# Mutating a minibinder against a GemA/Gp16 family phage protein

The target was a GemA/Gp16 family phage protein from Edwardsiella tarda, possibly a single domain of it: MRSNAIKLIHVARRTLGLDDETYRAMLATVIPGKSSCRDMSLQELKKVINALEDKGFIVKAAKRPRRMTS

The starting design was a 92-residue minibinder: SYSESEKLRIIRRAIRRIVRDVFGKVMSPEDIEEAADDFVELYKANRDKEDAATIFVKFMRLLSREYGVKVSGDARLEAFTAFMKAMDFISQ

A model of the two together, with the target as the first chain:
């Protein structure tokens, strides 16, 4: 479970285009005193996942991709 | 090993269940089936450009935005884990 949480975080940050500096600042804000996933419990990792989704949720709304053929 | 069509059916089943589990209170059964079909088409179109995990995360974010549902970190991890398990299953 923990390894999947870390993988999800890296996929999520990549899809948001967060550079390393911005990402680590976000981690330290979400979990005071920590700037690396290596130092986090599973519950802390879930908080980071939630925070990354909050950033993705405020991006301009887009429609779900449609099937390509009619 | 699984044929391409068998792999796509397994993927579709996993996505349908995940979407129902996460969005079932806001999506009709018809919307859930449509979402599963849409994921399969997105996967087919993008699998040679992006890894499956990336495609899945982007897809779930689009659904979350479309239906106005902020999905908890726990639910996201469960959904991601279920998807990755399905992908591991078809890769044996």
């Amino acid at each position: 479970m923990r390894s999947n949480a870390i993988k999800l975080i890296h996929v999520a940050r990549r899809t948001l285009g967060l550079d390393d500096e911005t990402y680590r600042a976000m981690l330290a804000t979400v979990i005071p005193g920590k700037s690396s996933c290596r130092d986090m419990s599973l519950q802390e990792l879930k908080k980071v996942i939630n925070a990354l989704e909050d950033k993705g949720f405020i991006v301009k709304a887009a429609k779900r991709p449609r099937r390509m053929t009619s | 090993s699984y044929s391409e069509s068998e792999k796509l059916r397994i993927i579709r089943r996993a996505i349908r269940r995940i979407v129902r589990d996460v969005f079932g209170k806001v999506m009709s059964p018809e919307d859930i089936e449509e979402a599963a079909d849409d994921f399969v088409e997105l996967y087919k179109a993008n699998r040679d450009k992006e890894d499956a995990a990336t495609i899945f995360v982007k897809f779930m974010r689009l659904l979350s935005r479309e239906y106005g549902v902020k999905v908890s970190g726990d639910a996201r991890l469960e959904a991601f884990t279920a998807f990755m398990k399905a992908m591991d299953f078809i890769s044996q």

The site was mostly helical, with hydrophobic target residues such as L8, V11, L16 and I49 among the charged R14, K46, E53 and D54. The binder met it with helix 3, helix 4 and adjacent loops. All structures were computed, and so was every judgment of whether a mutation raised, lowered or preserved binding. Each round mutated the reference, meaning the best design so far.

## Round 1: R61H, S64F, V69F

The binder with R61H, S64F and V69F was predicted to underperform the reference by a wide margin. In helix 3, R61 had hydrogen-bonded to target T15, lain against L16 and G56, and formed a salt bridge with E53. The shorter histidine reached only target E53, and neither phenylalanine found a substantial contact. Losing arginine's reach and charge was a plausible cause.

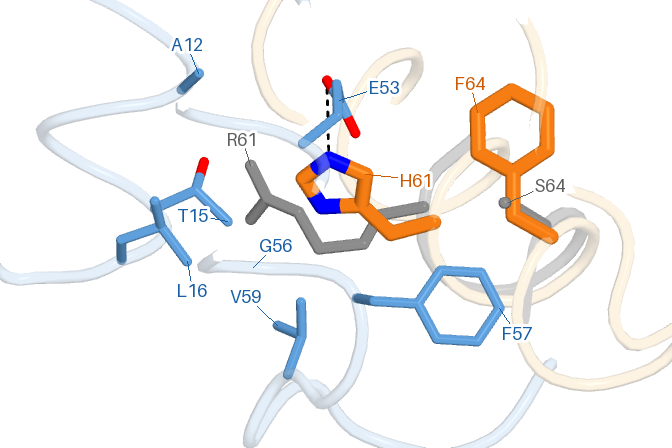
R61H and S64F near target T15, L16, E53 and F57, with old side chains gray, new ones orange and target residues blue. In every panel, a dashed line is a polar contact in that particular model; some don't hold up in repeat predictions, and the text doesn't count them.

## Round 2: A53W, T54I

For the A53W and T54I variant, we expected much weaker binding than the reference's. Both sat in helix 3, where A53 had grazed target V11 and T54 had hydrogen-bonded to target R14. The variant could not be placed reliably. Isoleucine lacks threonine's hydroxyl, and tryptophan may have been too bulky.

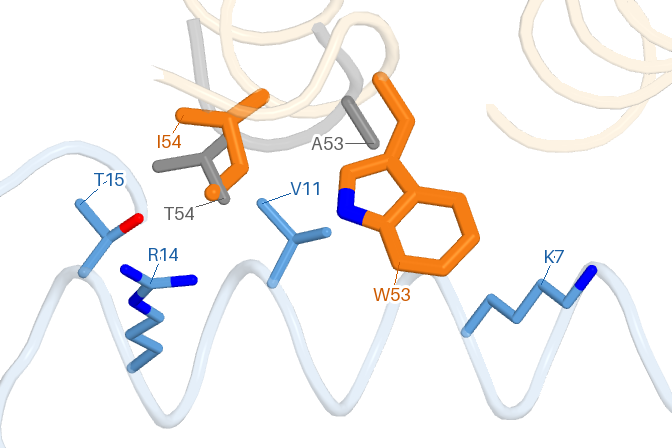
T54I and A53W beside target V11 and R14.

## Round 3: A53V, T54R, R65A

A53V, T54R and R65A modified helix 3, and predicted affinity fell sharply. The new R54 brought a positive charge close to target R14, probably replacing a hydrogen bond with repulsion. Binder V53 still only brushed target V11, A65 lost arginine's light contacts around target G56, and R61 no longer bonded to target T15.

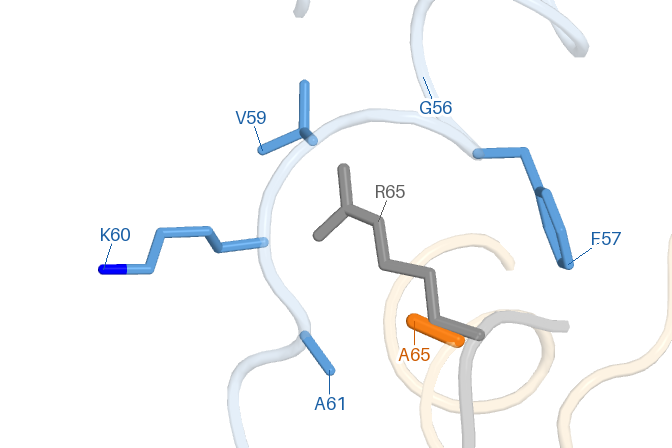
R65A near target G56, F57, V59 and K60.

## Round 4: T54D, V57L, V69L

T54D, V57L and V69L in the binder weakened predicted binding. The new aspartate formed a salt bridge with target R14, and L57 extended valine's contact with target V11 to L8 and A12. Loop residue L69 remained peripheral. These seemingly favorable contacts did not explain the decline.

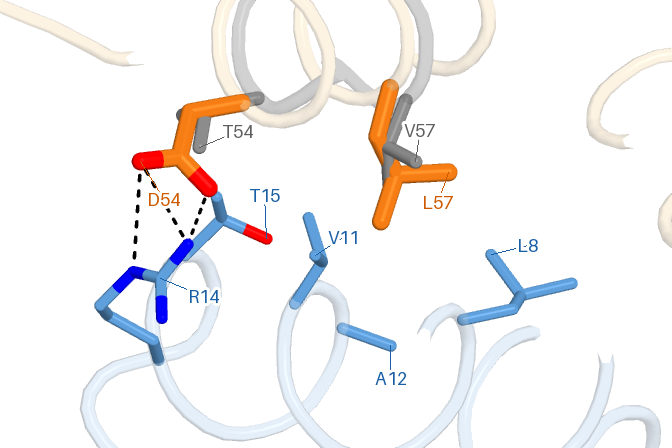
V57L and T54D with target L8, V11, A12, R14 and T15.

## Round 5: L62R, G73A, R76L

With L62R, G73A and R76L made, binding was likely to be comparable to the reference's. In helix 4, L76 gave up arginine's salt bridge with target E53 but touched L8, while A73 settled against target K46, I49 and N50. Binder position 62 stayed off the interface, and R61 lost target T15 and L16. Gains and losses may have balanced, and the reference was retained.

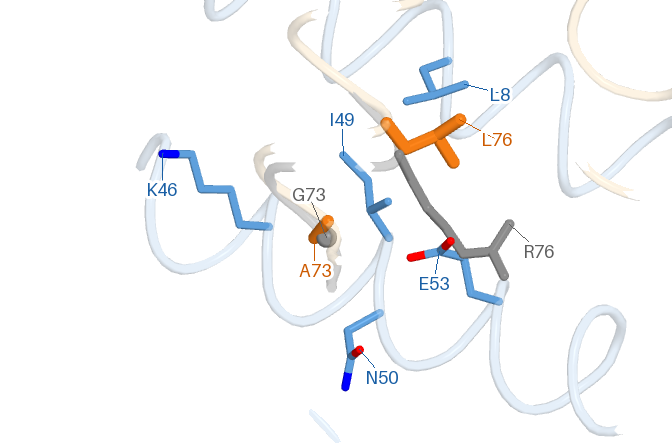
R76L and G73A among target L8, K46, I49, N50 and E53.

## Round 6: M60L, R61Q

The binder carrying M60L and R61Q was predicted to fall far short of the reference, and no trustworthy complex emerged. Binder M60 had made no lasting contact, so suspicion fell on R61Q. Like histidine, glutamine is shorter than arginine and a poor replacement for its charge opposite target E53.

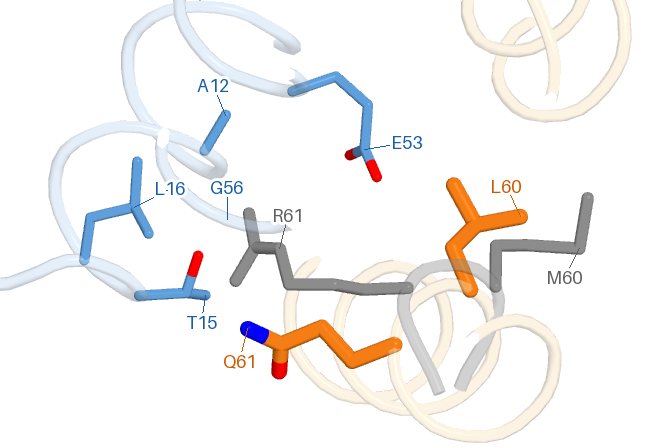
R61Q and M60L laid onto the earlier pose, near target T15, L16 and E53.

## Round 7: E34W, E41I, D51H

For E34W, E41I and D51H, expected binding was far weaker, with no dependable pose. The helix 2 glutamates had not engaged the target, whereas loop residue D51 had formed a salt bridge with target R14. Losing that charge may have mattered, as may exposing hydrophobic side chains on helix 2.

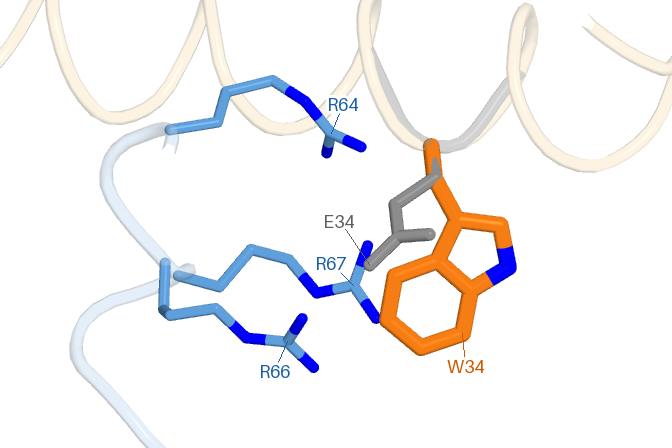
E34W laid onto the earlier pose, near target R64, R66 and R67.

## Round 8: E33L, T81D

When E33L and T81D were introduced, computed affinity fell. In helix 4, D81 turned threonine's faint contacts into a hydrogen bond with target N4 and contact with M1. Position 33 in helix 2 stayed clear of the target. Binder K58 and R61 both lost target T15, which may have offset the local gain.

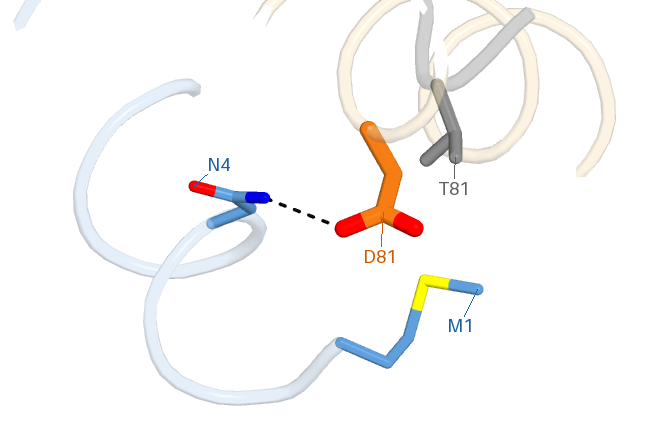
T81D beside target M1 and N4.

## Round 9: D38E, E66K, D74R

D38E, E66K and D74R greatly weakened predicted binding and left the pose uncertain. Binder D38 had only skimmed target R67 and E66 had no stable partner, but D74 in helix 4 had formed a salt bridge with target K46. Reversing that charge probably introduced repulsion.

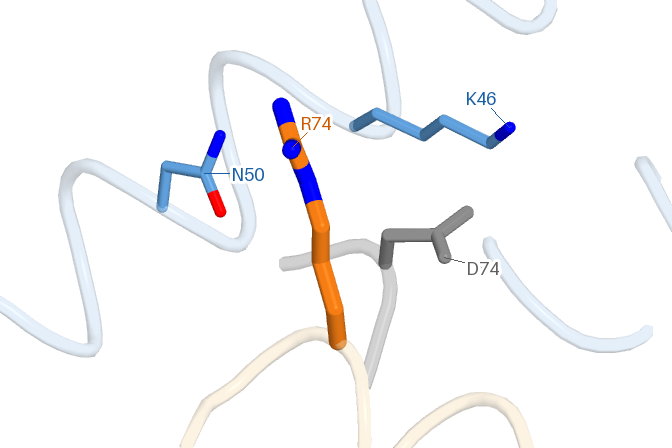
D74R facing target K46 and N50.

## Round 10: R76A, T81D

With R76A and T81D, binding was predicted to be better, and this variant became the reference. A76 gave up arginine's contacts with target I49 and E53, while D81 again hydrogen-bonded to target N4. The pose shifted: binder V57 met target F57 and binder M60 met target I58, although R61 lost its hydrogen bond to target T15. The smaller side chain may have let helix 4 settle differently, but neither mutation was tested alone.

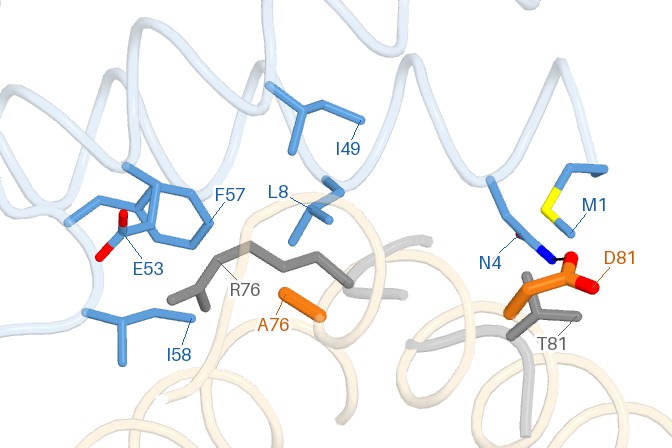
R76A and T81D with target M1, N4, L8, I49 and E53.

## Round 11: V57K, V71N

The binder with V57K and V71N was predicted to trail the new reference badly, and its placement was unresolved. Binder V57 had rested against target V11 and F57, and loop residue V71 against target I58. Polar replacements presumably suited these hydrophobic partners poorly.

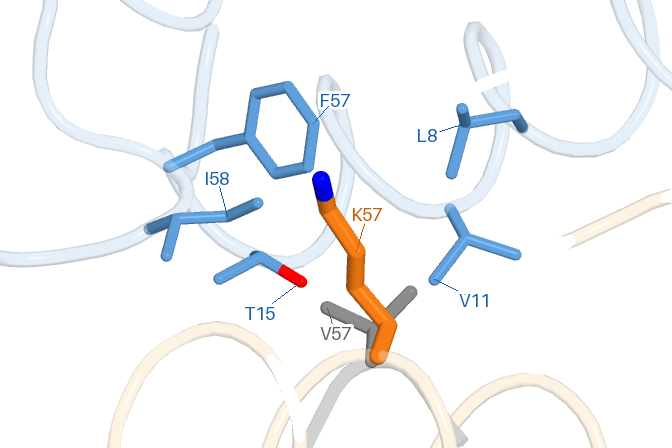
V57K laid onto the earlier pose, near target V11, F57 and I58.

## Round 12: G68D, L77F, F80E

For the G68D, L77F and F80E variant, we expected far weaker binding, and no credible pose was found. Loop residue G68 had lacked a partner. In helix 4, L77 had nestled among target M1, A5, L8, K46 and I49, and F80 against N4, K7 and L8. Enlarging the leucine and swapping the aromatic ring for a charge could each have disrupted this largely hydrophobic patch.

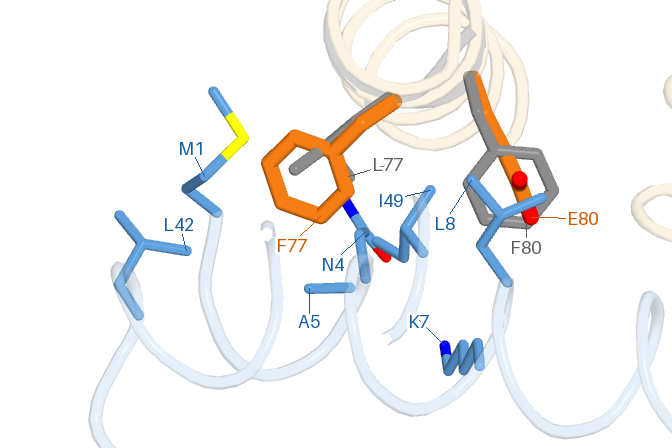
L77F and F80E laid onto the earlier pose, near target M1, A5, K7, L8 and I49.

## Round 13: D31E, D51E, L62Y

D31E, D51E and L62Y were introduced, and predicted affinity rose, making this the reference. Binder positions 31 and 62 had no lasting target contact, and E51 only grazed target K7 and R14. The pose shifted again, restoring K58's contact with target T15 and R61's with T15 and L16, at the expense of the helix 3 contacts with target F57 and I58. Any benefit was probably indirect and could not be assigned to one mutation.

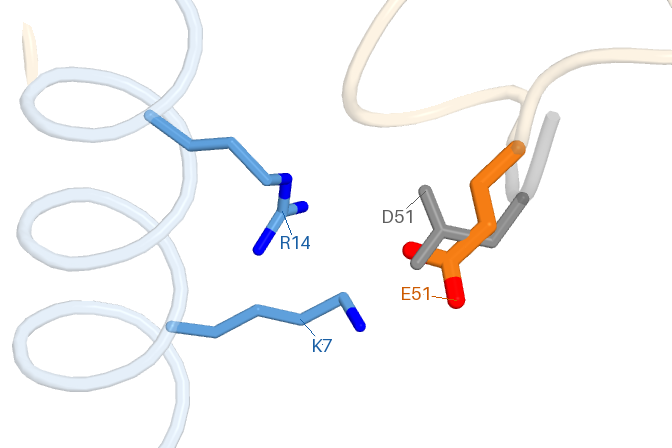
D51E near target K7 and R14.

## Round 14: E51D, K58A, G73A

E51D, K58A and G73A sharply weakened modelled binding. Binder D51 regained a salt bridge with target R14, but A58 lost target T15, and A73 touched target I49 and N50 without glycine's backbone hydrogen bond to N50. The pose moved, and binder R61 and R65 lost their hydrogen bonds. G73A had been part of a neutral variant in round 5, so alanine there was not always prohibitive.

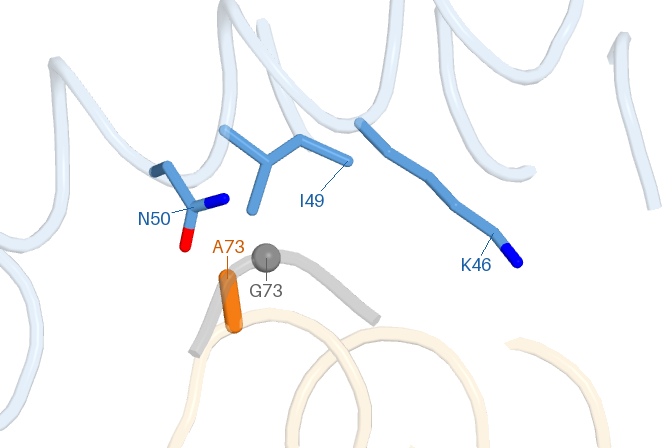
G73A against target K46, I49 and N50.

## Round 15: A45K, I90A

With A45K in helix 2 and I90A in helix 4, binding was likely to be much poorer. Neither position engaged the target before or after, yet binder R61 lost target T15 and L16, and R65 lost its hydrogen bond to the backbone of target G56. An effect on the binder's own fold was possible, but the contacts did not reveal the cause.

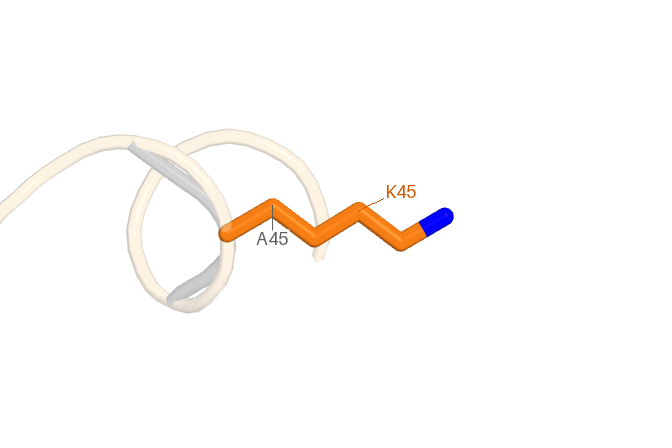
A45K, with the old binder laid onto the new pose and no target residue close enough to draw.

## Round 16: K58E, D81E

The binder with K58E and D81E was predicted to bind far less well than the reference. E58 still touched target T15, and E81 still hydrogen-bonded to target N4. However, binder R61, R65 and K70 lost their hydrogen bonds to target T15, G56 and N50, respectively. The charge reversal or the longer acid may have nudged the helices.

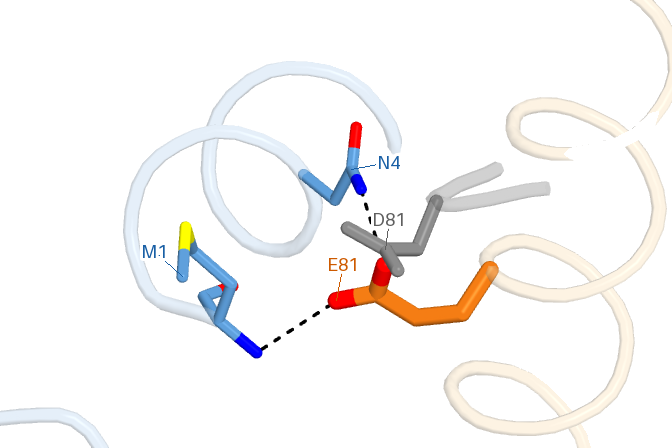
D81E beside target M1 and N4.

## Round 17: K58Y, G68F, K70I

For K58Y, G68F and K70I, expected binding was weaker. Loop residue K70 had hydrogen-bonded to target N50, lain along E53 and F57, and formed a salt bridge with D54. Isoleucine kept none of this, binder F68 found no partner, and Y58 only brushed target T15. The pose shifted, also breaking the salt bridge from binder D74 to target K46.

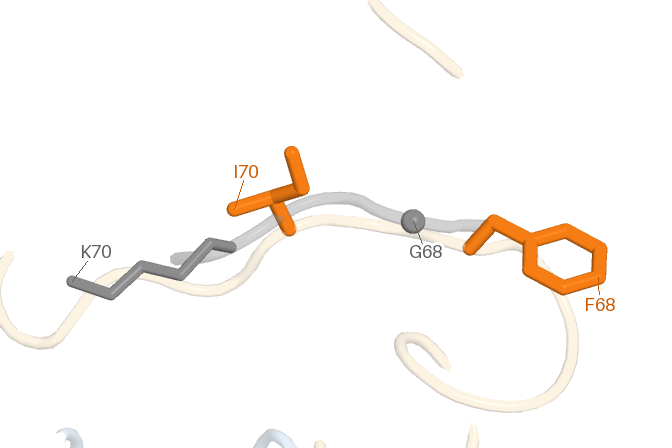
K70I and G68F, with the old binder laid onto the new pose and no target residue close enough to draw.

## Round 18: G73N, D74Q, M84A

G73N, D74Q and M84A altered helix 4, and computed affinity dropped steeply, leaving no reliable pose. Asparagine may have crowded the spot where G73's backbone bonded to target N50. Glutamine lacked the charge to pair with target K46, and alanine lacked methionine's reach toward target N4 and K7.

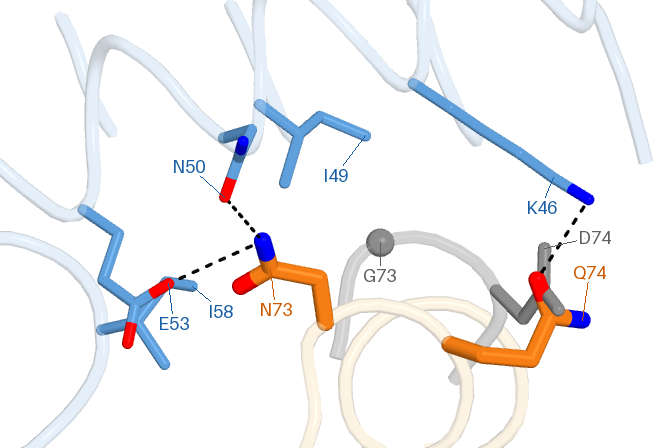
G73N and D74Q near target K46, I49 and N50.

## Round 19: G68N, K70L

G68N and K70L in the binder's loop greatly weakened predicted binding. N68 made no lasting contact, L70 only skimmed target D54 and F57, and binder R61 and R65 lost their hydrogen bonds. As in round 17, a hydrophobic residue seemed unable to replace lysine's polar interactions, although G68 changed both times too.

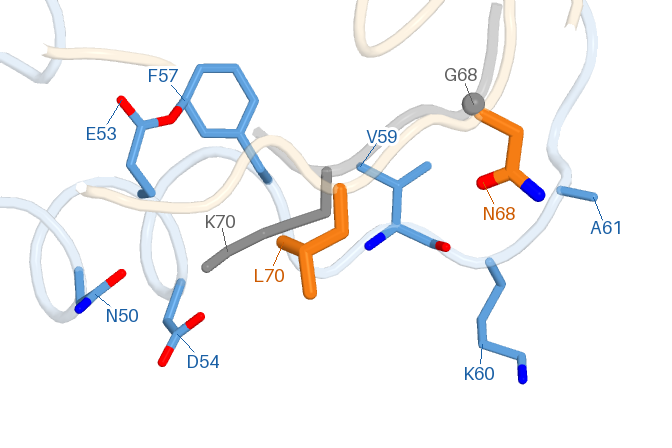
K70L and G68N near target N50, E53, D54 and F57.

## The resulting design

The best design came from round 13 and carried D31E, D51E, L62Y, R76A and T81D: SYSESEKLRIIRRAIRRIVRDVFGKVMSPEEIEEAADDFVELYKANRDKEEAATIFVKFMRYLSREYGVKVSGDAALEAFDAFMKAMDFISQ

It was predicted to bind far better than the starting design, with a confidently modelled interface.

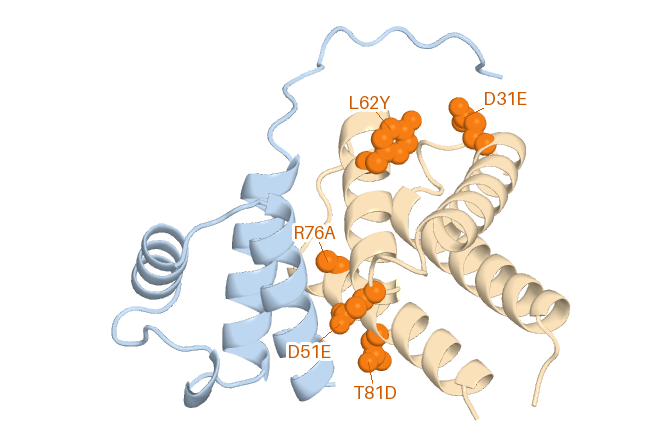
The final complex, with the target pale blue, the binder pale orange and side chains that differ from the start as orange spheres.

## What the target wants from a binder

The predictions favored hydrophobic binder residues against the target's first helix: V57 on target V11, L77 between target A5 and I49, and F80 and M84 near target K7. They also favored long, positive side chains, with K58 at target T15, R61 at T15 and L16, R65 at the G56 backbone, and K70 at N50 and D54. In helix 4, the preferred arrangement was a small residue at 73 beside target N50, an acid at 74 opposite target K46, alanine at 76 and aspartate at 81 beside target N4.

The predictions argued against positive charges facing target R14 or K46, polar residues at binder positions 57 and 80, shorter side chains at 61 and hydrophobic ones at 70. Since mutations always came in groups, these preferences were inferences. Added contacts alone did not ensure better predicted binding, and mutations away from the interface could not be assumed harmless.